User: The target is the DNA mismatch repair protein MutT from Mycoplasmopsis felis.

Target sequence: MEDVFFEGQNGTKFKYRVSIIIKNKNKILIASDPWSNYWYLPGGKVNLSESINNAIKRELKEELDLDVKLIKKHWLVESSFFNEFNKKQYHELSIIASVIPKNKEIFEKQEIITNINGHKLTLKWININELNQINFHPKFLVSKLKRKLPENVEVFTDFN

Starting minibinder: MPDDDDAPFPFRLDDADEMPEILAEGAANFLELVRRSGLYTPENLAGIAAALRLSRKPGAEYTDEDVASVVAAYRAFRRLLNRVRRQ

Advisor: All structures and effects on binding described here are computed predictions, not laboratory measurements.

User: What does L39->E do in the binder?

Advisor: L39 is a loop residue with no steady target contact. The mutation is computed to be favorable, and it is carried forward. E39 makes no steady contact either, so any effect is probably indirect. Elsewhere, binder F9, L23 and V67 gain packing on target W35, F85 and P34 respectively, while binder R12 moves away from target K15, a like charge, and loses its salt bridge to target E92.

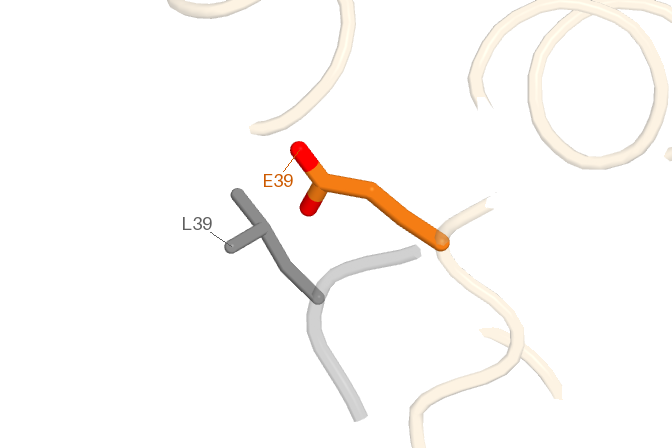
Binder mutation L39->E, with the old side chain gray and the new one orange; target residues, blue in other close-ups, are too distant to draw. The close-ups each come from a single predicted structure, whose polar contacts are dashed; only those that persist from model to model count as bonds in the text.

User: How about F9->P with L81->R?

Advisor: Binder F9, in a loop, rests on target W35, and binder L81, in helix 3, on target E84. The pair is computed to be neutral and is dropped. P9 lies against target Y38 instead, and R81 adds a salt bridge to E84, so gains and losses may cancel.

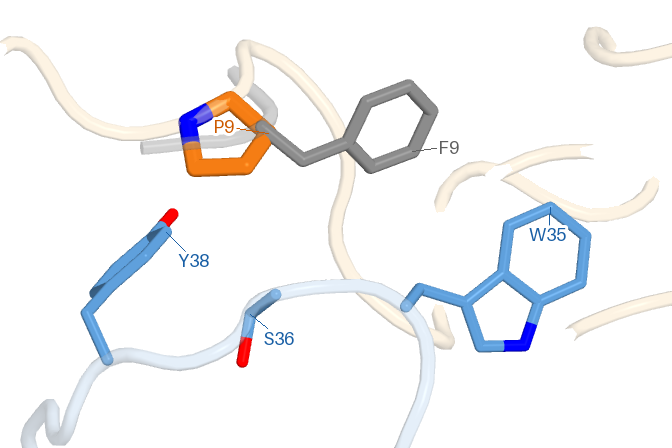
Binder F9->P with target W35, S36 and Y38.

User: What happens with E25->L?

Advisor: Binder E25, in helix 1, touches target N86 and forms a salt bridge with target K88. No change is computed, so E25 stays. Leucine keeps the N86 contact without the salt bridge, suggesting that this charge pair contributes little.

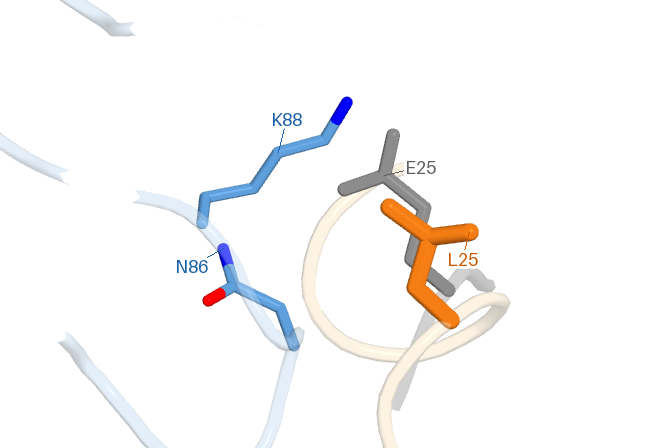
Binder E25->L with target N86 and K88.

User: And F77->Y?

Advisor: Binder F77, in helix 3, lies against target E84 and F85. This round is computed to be level with the best design so far, which stands. Tyrosine preserves both contacts and adds a hydrogen bond to the E84 backbone, apparently without net benefit.

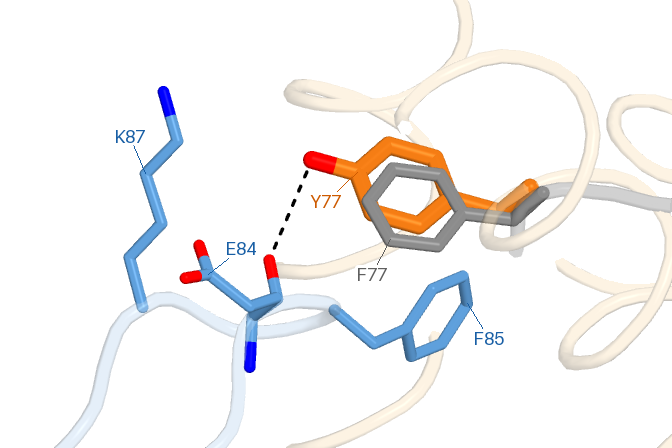
Binder F77->Y with target E84, F85 and K87.

User: What about Y62->T?

Advisor: Binder Y62 sits in a loop against target W35. The swap is computed to be neutral and is not kept. Threonine still reaches W35, so a large ring seems unnecessary here.

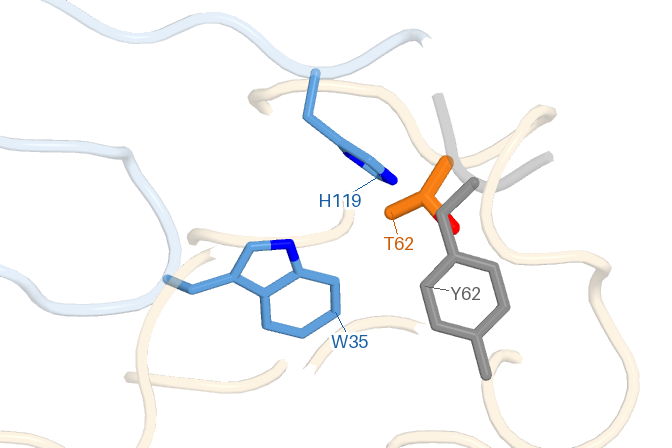
Binder Y62->T with target W35 and H119.

User: How does A60->V fare together with F77->M?

Advisor: Binder A60, in a loop, only grazes target N117 and H119, while F77 covers target E84 and F85. Together the mutations are computed to be unfavorable, and both are dropped. V60 remains marginal, M77 touches only F85, and binder V71 loses target W35. Losing the ring at 77 is a plausible cause, though this round cannot separate the mutations.

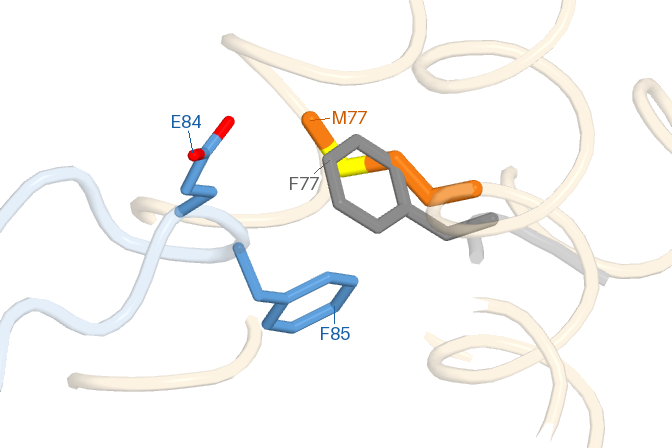
Binder F77->M with target E84 and F85.

User: What do P8->Q and E25->W do?

Advisor: Binder P8, in a loop, contacts target Y38, and E25 meets target N86 and K88. The computed effect is negligible, so neither is retained. Q8 keeps Y38 and hydrogen bonds to target N135, while W25 leans on N86 and K88 with no salt bridge. Both positions appear tolerant.

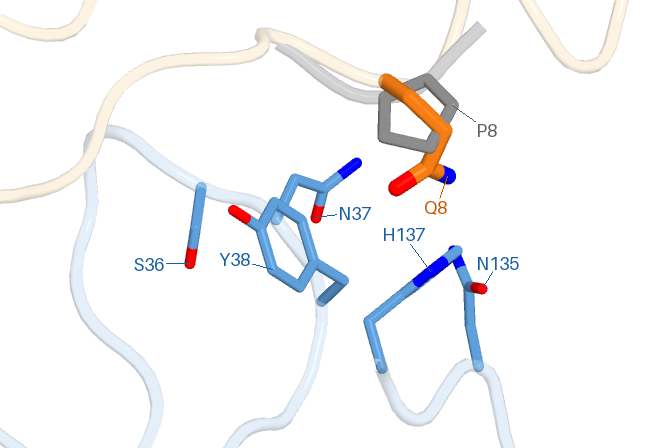
Binder P8->Q with nearby target residues, including Y38 and N135.

User: And E25->G?

Advisor: This removes the binder side chain that touches target N86 and pairs with target K88. It is computed to be neutral, leaving the best design so far unchanged. Glycine hardly reaches target F85 and N86. With leucine and tryptophan also tolerated, side chain 25 probably carries little of the interface.

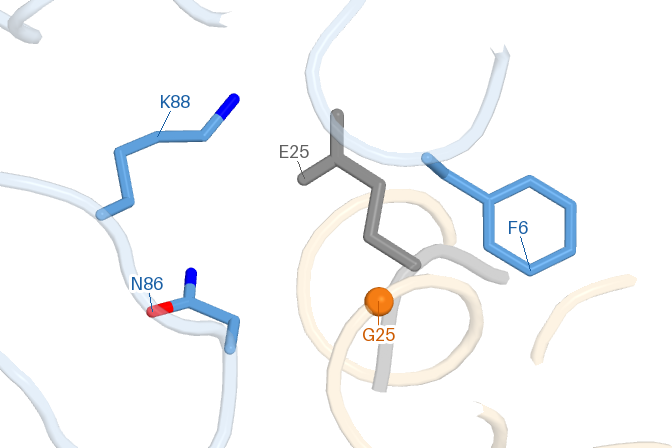
Binder E25->G with target F6, N86 and K88.

User: What does F77->K do?

Advisor: It replaces the binder ring lying on target E84 and F85. The mutation is computed to be strongly unfavorable and is discarded. The binder no longer has a reliable predicted placement, so new contacts cannot be described. Lysine could in principle pair with E84, but a flexible, charged chain is probably a poor partner for the F85 ring.

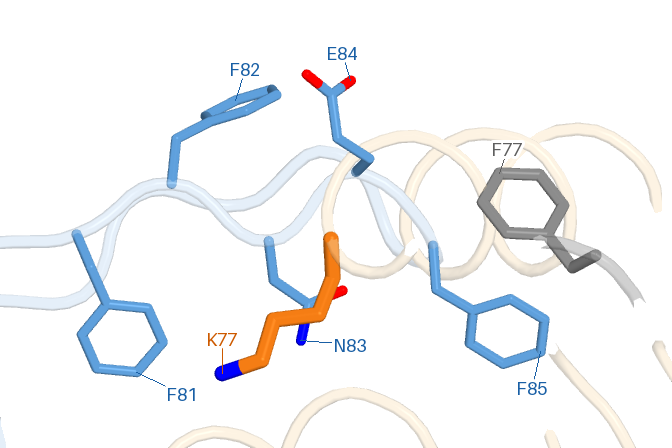
Binder F77->K laid onto the earlier design's pose, beside target residues F81 through F85.

User: How about D14->Q with G26->Q?

Advisor: Binder D14, in a loop, forms a salt bridge with target R17 and a backbone hydrogen bond to target K45. Binder G26, in helix 1, just brushes target F85 and N86. The combination is computed to be highly unfavorable and is dropped. No dependable binding arrangement emerges. Removing an acid from a basic patch could be responsible, as could crowding at 26.

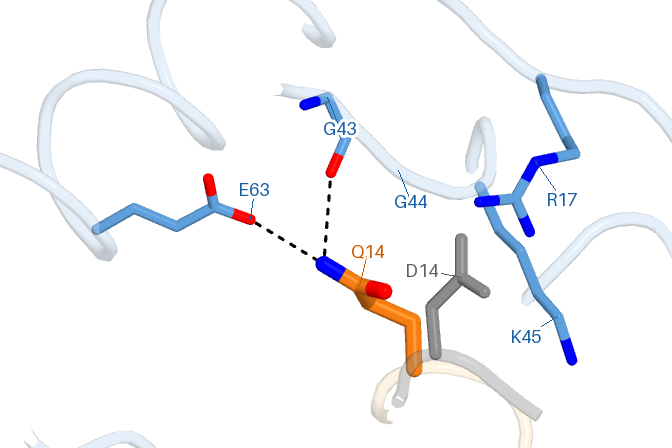
Binder D14->Q with nearby target residues, including R17 and K45.

User: What about F77->V with L81->I?

Advisor: Both binder residues touch target E84, and F77 also touches target F85. This round is computed to be unfavorable, so the originals stay. I81 keeps E84, but V77 reaches only F85, and added contacts from binder E25 and N29 do not compensate. The resemblance to methionine at 77 suggests that the ring matters, although the mutation at 81 may contribute.

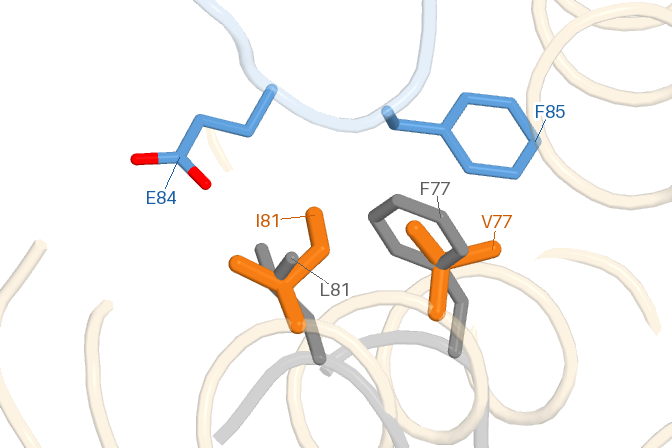
Binder F77->V and L81->I with target E84 and F85.

User: And R12->Y?

Advisor: Binder R12, in a loop, contacts target R17, Y38 and Y40, hydrogen bonding to Y38 and placing its positive charge near that of R17. The result is computed to be essentially unchanged, and R12 remains. Tyrosine still contacts R17 and Y40, while binder L13 loses its backbone hydrogen bond to target D33. Relief of repulsion may offset the lost bonds.

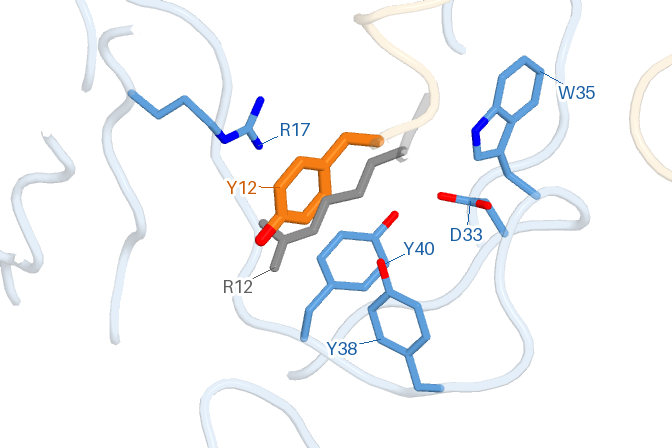
Binder R12->Y with nearby target residues, including R17, Y38 and Y40.

User: What happens with F77->D?

Advisor: The binder again gives up its ring against target E84 and F85. The effect is computed to be severely unfavorable, so F77 stays. The prediction cannot settle on a placement. Aspartate might repel E84, but since lysine fares similarly, the likelier shared problem is a charge replacing a hydrophobic ring.

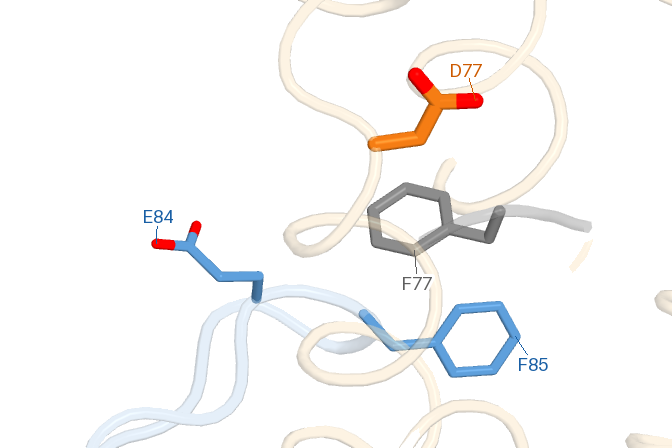
Binder F77->D laid onto the earlier design's pose, with target E84 and F85.

User: What does A16->I do?

Advisor: Binder A16, in helix 1, touches target W35. This mutation is computed to be favorable and joins L39->E in the best design so far. Isoleucine reaches both W35 and target N117. Nearby, binder L13 gains contact with target P34 and a backbone hydrogen bond to N117, and binder Y62 trades W35 for a backbone hydrogen bond to target H119. The larger hydrophobic side chain probably fills space beside W35 and steadies the neighboring loop.

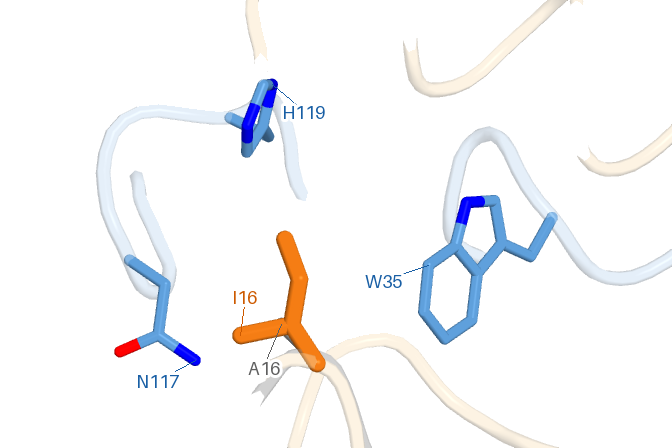
Binder A16->I with target W35, N117 and H119.

User: How do R12->M and Y74->S fare?

Advisor: Binder R12 now rests on target Y40, near target R17, and binder Y74, in helix 3, lies on target F85. The pair is computed to be unfavorable and is left behind. M12 contacts R17 and Y40, but S74 has no lasting contact, and binder L13 loses its hydrogen bond to target D33 and its packing on target P34 and I116. Either the uncovered F85 or the loosened loop could explain this.

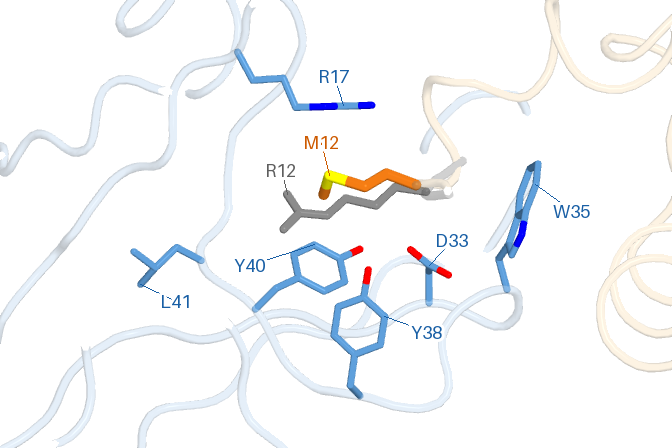
Binder R12->M with nearby target residues, including R17, D33 and Y40.

User: And R12->K?

Advisor: The binder's arginine lies on target Y40, close to the like charge of target R17. Lysine is computed to be unfavorable, so arginine stays. K12 keeps the repulsion, contacts R17 and Y40, and makes a backbone hydrogen bond to target Y38. Binder L13 loses target P34 and its bond to target D33, though that bond also disappears with the tolerated tyrosine. Perhaps a flat group, as in arginine or tyrosine, fits best against Y40.

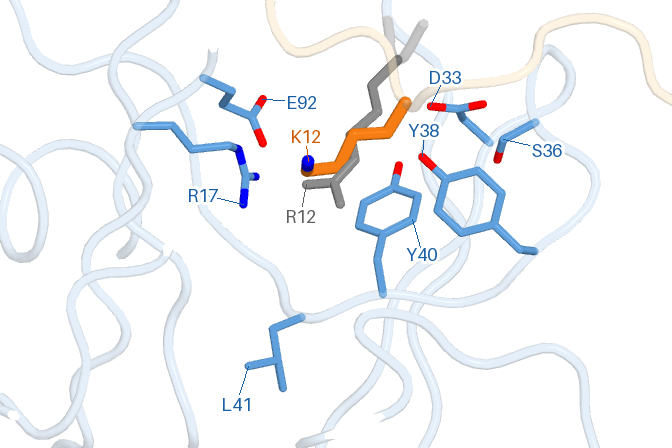
Binder R12->K with nearby target residues, including R17, Y38 and Y40.

User: What about D5->E with D6->L?

Advisor: Both sit in the binder's N-terminal loop, where D5 has no steady target contact and D6 only skims target N37. The pair is computed to be favorable and is carried forward. Neither new residue holds a steady contact, so the contacts do not explain the gain, and neither mutation can be credited alone.

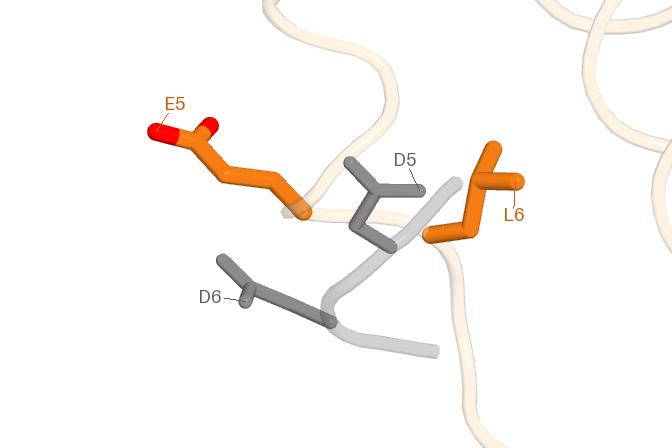
Binder D5->E and D6->L, with the old binder laid onto the new pose and no target residue close enough to draw.

User: Which design is best overall, and what does this target want?

Advisor: It carries D5->E, D6->L, A16->I and L39->E, and is computed to be far more favorable than the start, with a confidently predicted interface.

Its sequence: MPDDELAPFPFRLDDIDEMPEILAEGAANFLELVRRSGEYTPENLAGIAAALRLSRKPGAEYTDEDVASVVAAYRAFRRLLNRVRRQ

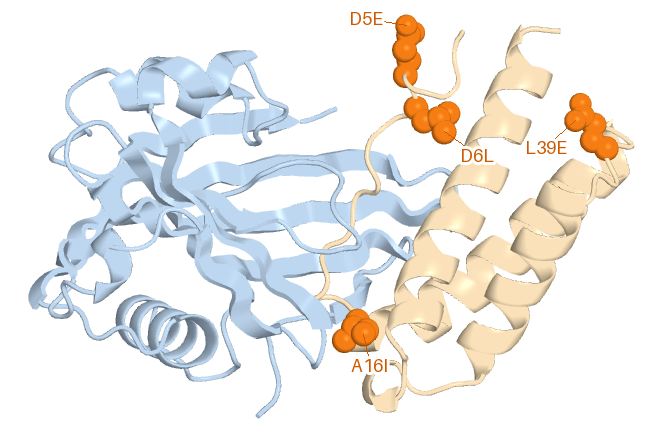
The whole final complex, with the target pale blue, the binder pale orange and side chains that differ from the start as orange spheres.

The predictions favor hydrophobic cover for two target rings. Target W35 is surrounded by binder F9, F11, L13, I16, M19, V67, V70 and V71, with isoleucine preferred over alanine at 16. Target F85 meets binder I22, L23, F30, Y74 and F77. Position 77 appears to need phenylalanine or tyrosine: either charge is strongly disfavored, and aliphatic replacements fare worse, though they are seen only alongside other mutations.

Between these rings, binder D14 and D15 pair with the target's basic patch of K15, R17 and K45, and arginine or tyrosine suits binder position 12 against target Y40. Binder positions 25 and 62 appear permissive, while the gains from 39 and from 5 and 6 together have no direct contact to explain them. The predictions favor keeping the ring at 77 and avoiding lysine at 12, D14->Q combined with G26->Q, and R12->M combined with Y74->S.